Client: Which surface of the target does this minibinder cover? The target is lipoate--protein ligase from a Spirochaetota bacterium, possibly just one domain of it.

Target sequence: MSIHVVLKNPGEKLVHIDIDFEKSTISWIHISGDFFLYPEEAIGDIEQALLGLPVDPQLIEQNICTLIKNNDIEMVGISVSTIVQGIQEAFAQS

Starting binder, 66 residues: MRVSIAIYRLGDRYAVVKIHEYEDGRKDYYINIKDDNGVLLAAYIIKYKNLSMDELEDIAFGLLEQ

Consultant: It covers the edge of the target's first strand, around H4 to K8, and the surface on either side. The binder's first strand pairs with that edge through backbone hydrogen bonds. On one side lie target V5 and L7 and a helix bearing Q85, E89 and Q93; on the other lie target V6, L14 and H16. All structures and binding outcomes here are computed predictions, not measurements.

Client: With the starting design as the reference, what happens with I to V at position 5, R to A at position 9 and L to Y at position 10?

Consultant: The variant is predicted to bind much more weakly, and it has no reliable pose. In the reference, binder R9 rests against target L7, Q85 and E89 and forms a salt bridge with E89. Alanine has neither the reach nor the charge for that, a plausible cost, though the other substitutions may contribute.

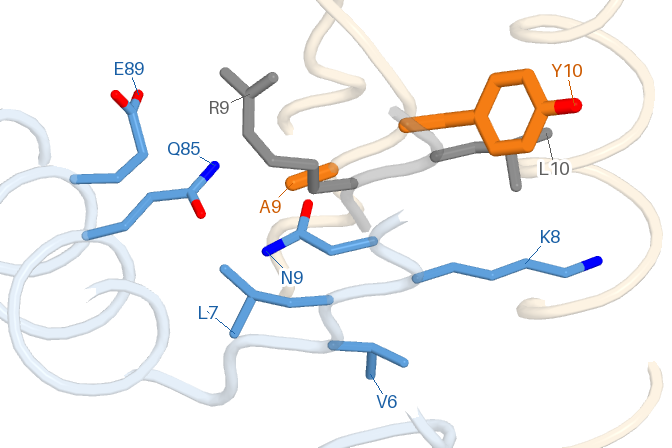
R to A at position 9 and L to Y at position 10 near target L7, K8 and E89, with old side chains gray, new ones orange and target residues blue. Throughout, dashed lines are the polar contacts of just the one model drawn; the description keeps to bonds found in a majority of the models.

Client: What about I to V at position 5, Y to F at position 8 and L to A at position 10?

Consultant: Predicted affinity decreases sharply. Binder I5 normally touches target M1 and Q93, while binder Y8 and L10 meet target V6 and K8, respectively. Each substitution trims a side chain on the pairing strand, so lost packing is possible, but no dependable complex emerges to confirm it.

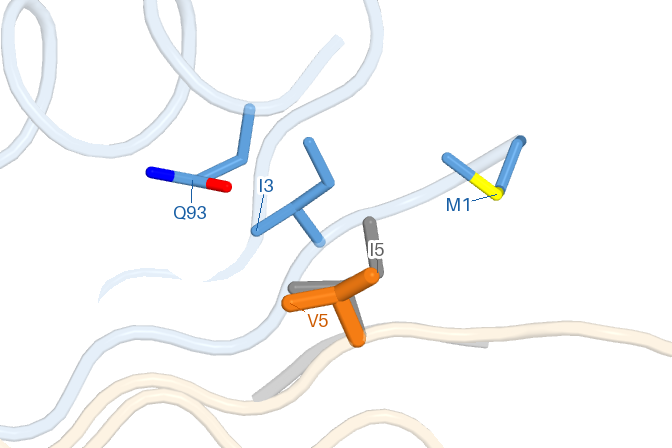
I to V at position 5, overlaid on the reference pose, near target M1, I3 and Q93.

Client: And I to V at position 5, I to K at position 7 and E to A at position 57?

Consultant: The modelled interaction gets far weaker, with the binder's placement uncertain. Binder I7 hydrogen-bonds to the backbone of target H4 and V6 and lies against V5. Lysine would put a charge beside that hydrophobic residue, which may be costly. Binder E57 only grazes the target in this reference.

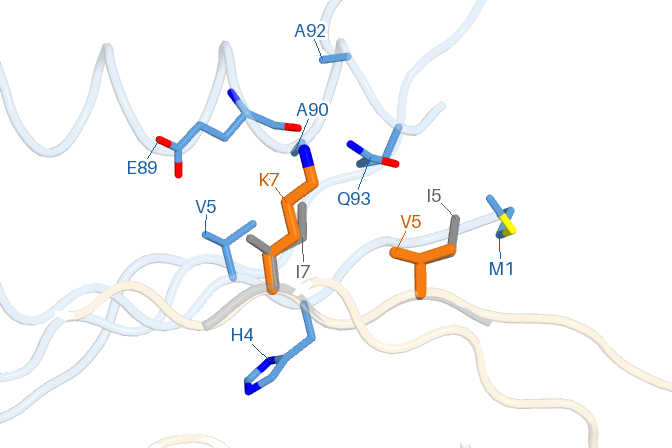
I to K at position 7 and I to V at position 5, overlaid on the reference pose, near target M1, V5 and Q93.

Client: How do A to H at position 6, R to W at position 9 and L to Q at position 10 fare?

Consultant: They are expected to reduce affinity greatly, and no convincing pose remains. Tryptophan cannot replace the salt bridge from binder R9 to target E89. Histidine also adds bulk where binder A6 just brushes target H4, so there are several possible causes.

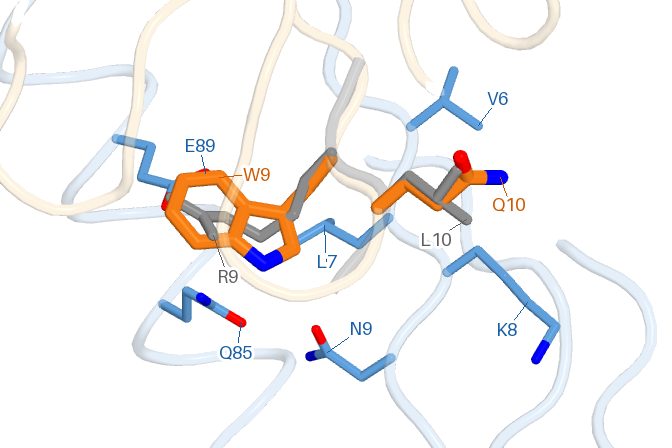
R to W at position 9 and L to Q at position 10, overlaid on the reference pose, near target L7, K8 and E89.

Client: What comes of I to V at position 7, R to Y at position 26 and A to V at position 60?

Consultant: This variant is predicted to bind more tightly, and it becomes the reference. Binder V7 keeps the backbone bonds and the contact with target V5 but no longer reaches Q93, and binder R9 loses its packing against target E89. Positions 26, in the third strand, and 60, in the helix, have no lasting target contact before or after. The contacts don't explain the gain.

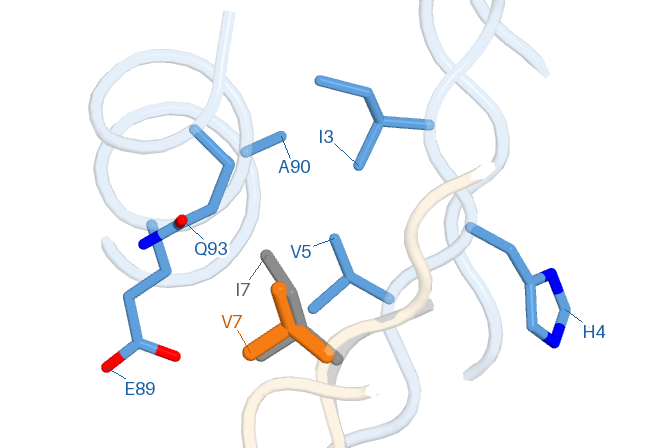
I to V at position 7, near target H4, V5 and Q93.

Client: What does M to D at position 53 do?

Consultant: Predicted affinity increases greatly, and the substitution is carried forward into a new reference. M53, in the binder's helix, leans on target H4, whereas D53 makes no persistent target contact. Aspartate near the start of a helix can stabilize it, so the benefit may come through the binder's own fold, but that is only an inference.

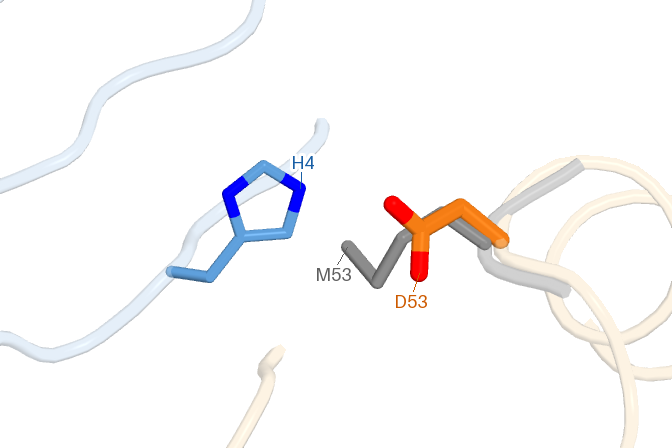
M to D at position 53, near target H4.

Client: How about I to R at position 5, A to R at position 6 and V to Y at position 7?

Consultant: Binding is predicted to be much weaker, without a trustworthy pose. These binder positions meet target Q93, H4 and V5, respectively, the middle one only lightly. Three larger side chains in a row could keep the two backbones from approaching closely enough to pair.

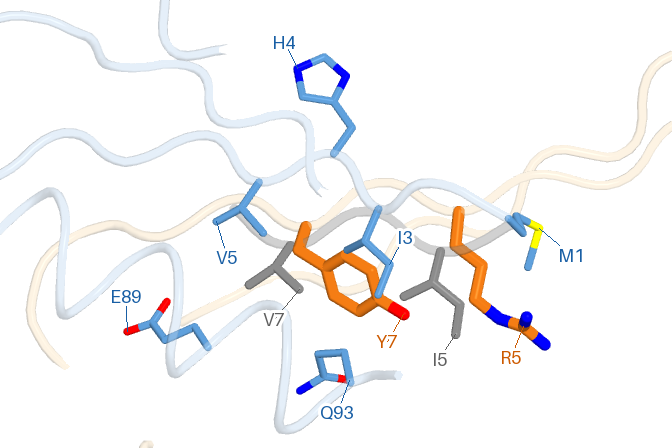
V to Y at position 7 and I to R at position 5, near target H4, V5 and Q93.

Client: And R to N at position 9, G to A at position 11 and E to D at position 57?

Consultant: The modelled interaction gets much weaker, and the binder shifts. Binder N9 hydrogen-bonds to target N9 and Q85 but lacks the salt bridge to E89, and binder A11 loses glycine's backbone bond to target K8. Binder residue 57 trades its hydrogen bond with target H16 for a salt bridge with K8. Meanwhile, binder I5 takes up the contacts with target H4, V5 and V6 that binder V7 makes in the reference. The strand appears to slip out of register, and the new polar contacts seem not to compensate.

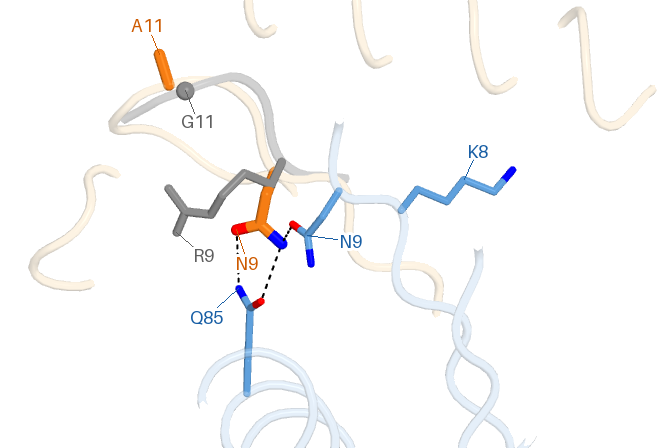
R to N at position 9 and G to A at position 11, with the old binder overlaid on the new pose, near target K8, N9 and Q85.

Client: What about I to F at position 5, L to E at position 10 and E to Y at position 57?

Consultant: Predicted affinity falls steeply, and the binder finds no clear placement. Glutamate at position 10 might look like a partner for target K8, but it replaces a leucine already lying against that residue. Tyrosine at position 57 may also disrupt the hydrogen bond to target H16. Neither effect is isolated here.

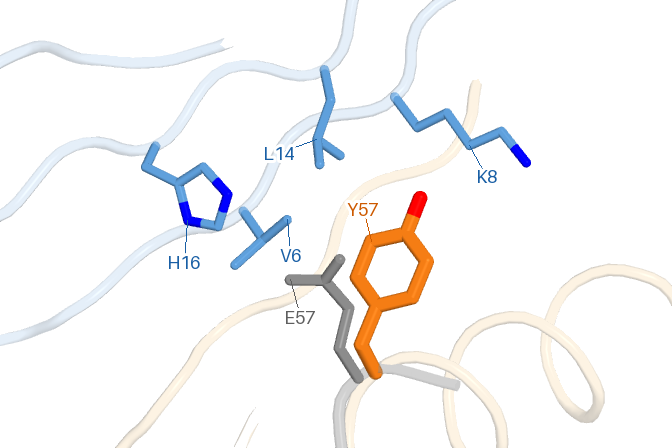
E to Y at position 57, near target V6, K8, L14 and H16.

Client: What follows from Y to L at position 8, L to Y at position 10 and E to S at position 57?

Consultant: A large loss of affinity is expected, with no reliable complex. Leucine removes the aromatic ring that covers target V6, and serine is probably too short to reach target H16. Both could loosen the same side of the interface, while the part played by position 10 is unclear.

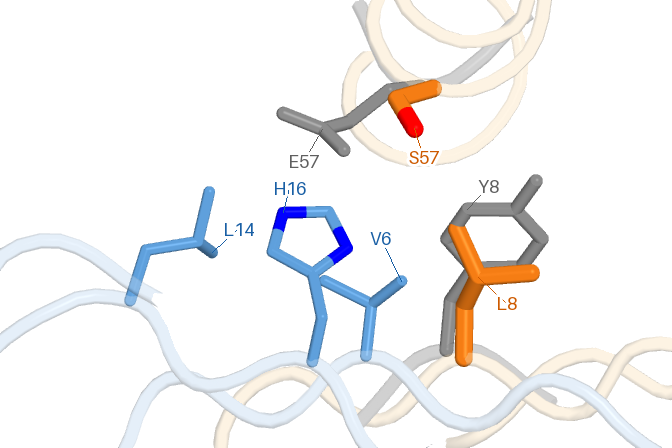
E to S at position 57 and Y to L at position 8, near target V6, L14 and H16.

Client: And Y to M at position 8, L to R at position 10 and F to E at position 61?

Consultant: This variant is predicted to bind far more weakly, and its pose is unresolved. In the reference, F61 reaches from the binder's helix onto target V6, K8 and L14. Glutamate would bring a charge to a largely hydrophobic patch, and arginine at position 10 could repel target K8.

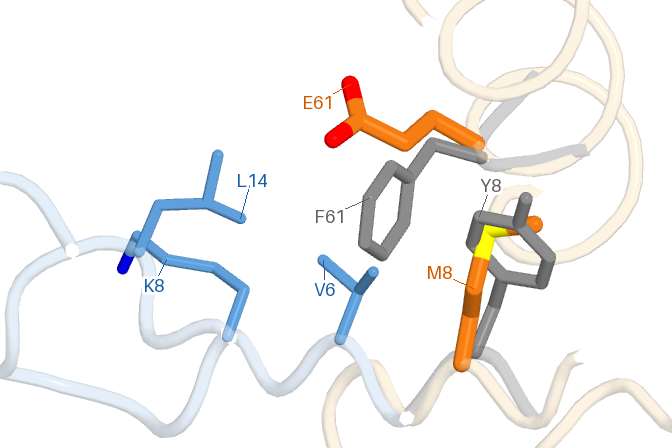
F to E at position 61 and Y to M at position 8, overlaid on the reference pose, near target V6, K8 and L14.

Client: How do I to M at position 5, V to I at position 7 and F to E at position 61 compare?

Consultant: Again the modelled interaction weakens greatly, leaving no credible pose. Isoleucine at position 7 supports strand pairing in the starting design, so suspicion falls more on losing the phenylalanine over target V6 and L14. Methionine at position 5 could also matter.

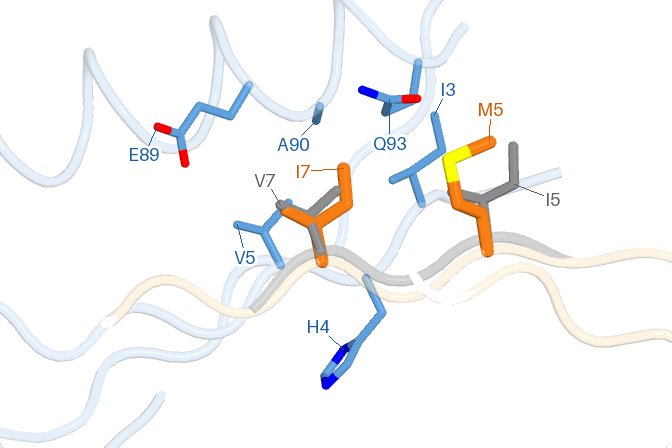
V to I at position 7 and I to M at position 5, overlaid on the reference pose, near target H4, V5 and Q93.

Client: What does V to Y at position 7 do alone?

Consultant: It is expected to reduce affinity severely, and is enough by itself to leave the pose uncertain. Binder V7 sits against target V5 in the middle of the paired strand. Since valine and isoleucine both fit there, the likely reading is that the space suits a compact, branched side chain and cannot take tyrosine's ring.

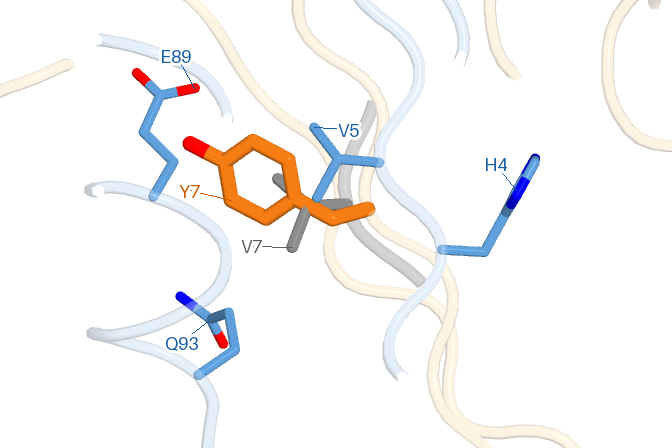
V to Y at position 7, near target H4, V5, E89 and Q93.

Client: What about V to I at position 3, R to E at position 9 and E to D at position 57?

Consultant: Predicted affinity decreases greatly. The binder adopts a different pose, in which none of the new residues holds a contact with the target. Reversing the charge at position 9 plausibly turns attraction to target E89 into repulsion, though the bond to target H16 disappears too. Binder V3 only skims target M1 to begin with.

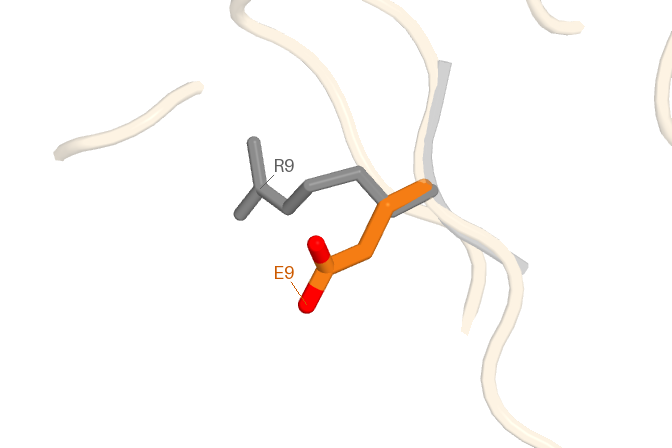
R to E at position 9, with the old binder overlaid on the new pose and no target residue close enough to draw.

Client: And L to Y at position 10, G to Y at position 11 and I to L at position 33?

Consultant: The modelled interaction gets stronger, making this the reference. Binder Y11, in the loop after the first strand, keeps the backbone bond to target K8 and adds packing against K8, N9 and P10. Binder Y10 still touches target K8, binder I5 regains a backbone bond to target H4, and position 33 stays out of the interface. The added loop coverage is the likeliest explanation, although no variant tests it alone.

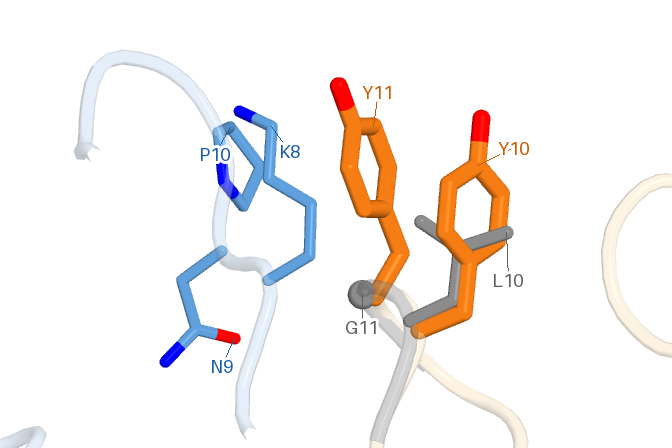
G to Y at position 11 and L to Y at position 10, near target K8, N9 and P10.

Client: What happens with I to S at position 5, R to W at position 9 and Y to R at position 11?

Consultant: Much weaker binding is predicted, with no dependable pose. Serine offers target Q93 less surface, tryptophan forfeits the salt bridge to target E89, and arginine replaces the ring on the target's loop with a positive charge near K8. Any of these could contribute.

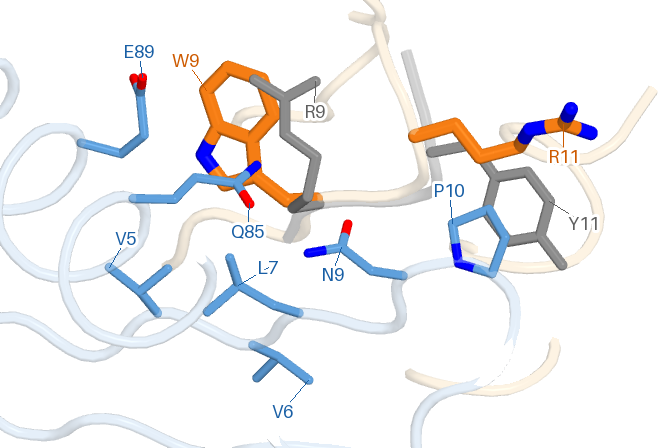
R to W at position 9 and Y to R at position 11, near target L7, N9, P10 and E89.

Client: How does E to N at position 57 fare?

Consultant: Predicted affinity drops sharply. Binder E57 hydrogen-bonds to target H16, whereas N57 makes only glancing contact with it. Asparagine is shorter and uncharged, so reach or charge may matter. The aspartate variants also lose this bond, which hints at reach, but they carry other substitutions.

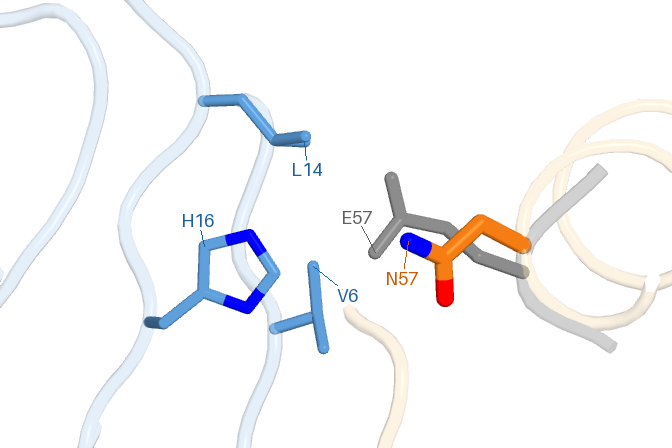
E to N at position 57, near target V6, L14 and H16.

Client: Which design comes out best overall?

Consultant: The current reference, which is predicted to bind much more tightly than the start and has a confidently modelled interface. It carries I to V at position 7, L to Y at position 10, G to Y at position 11, R to Y at position 26, I to L at position 33, M to D at position 53 and A to V at position 60.

Final sequence: MRVSIAVYRYYDRYAVVKIHEYEDGYKDYYINLKDDNGVLLAAYIIKYKNLSDDELEDIVFGLLEQ

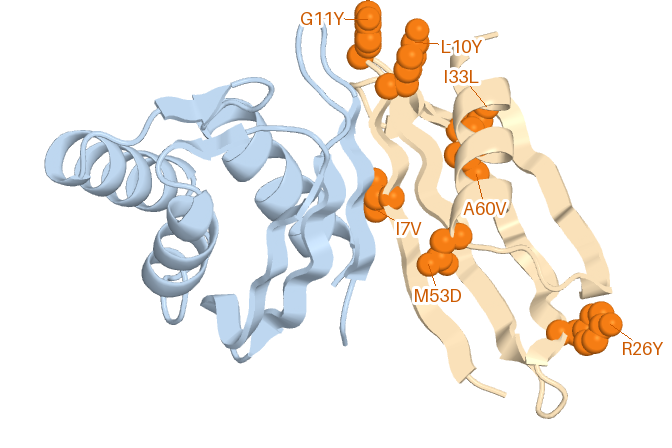
The whole final complex, with the target pale blue, the binder pale orange and side chains that differ from the start as orange spheres.

Client: So what does this target want from a binder?

Consultant: The predictions favor backbone pairing from binder positions 5, 7, 9 and 11 to target H4, V6 and K8. On the side facing the target's helix, they favor isoleucine at position 5 against target Q93, compact valine at 7 against target V5, and arginine at 9 for target E89. On the other side, the best design has aromatic rings at 8 and 61 over target V6, the latter also covering L14, and glutamate at 57 reaching target H16. Tyrosines at 10 and 11 cover target K8 and the adjoining loop, and aspartate at 53 is favored despite making no stable contact.

Single substitutions argue against tyrosine at 7, methionine at 53 and asparagine at 57. Less directly, the combined variants argue against removing or reversing the charge at 9, putting a charge at 61, or crowding the middle of the pairing strand.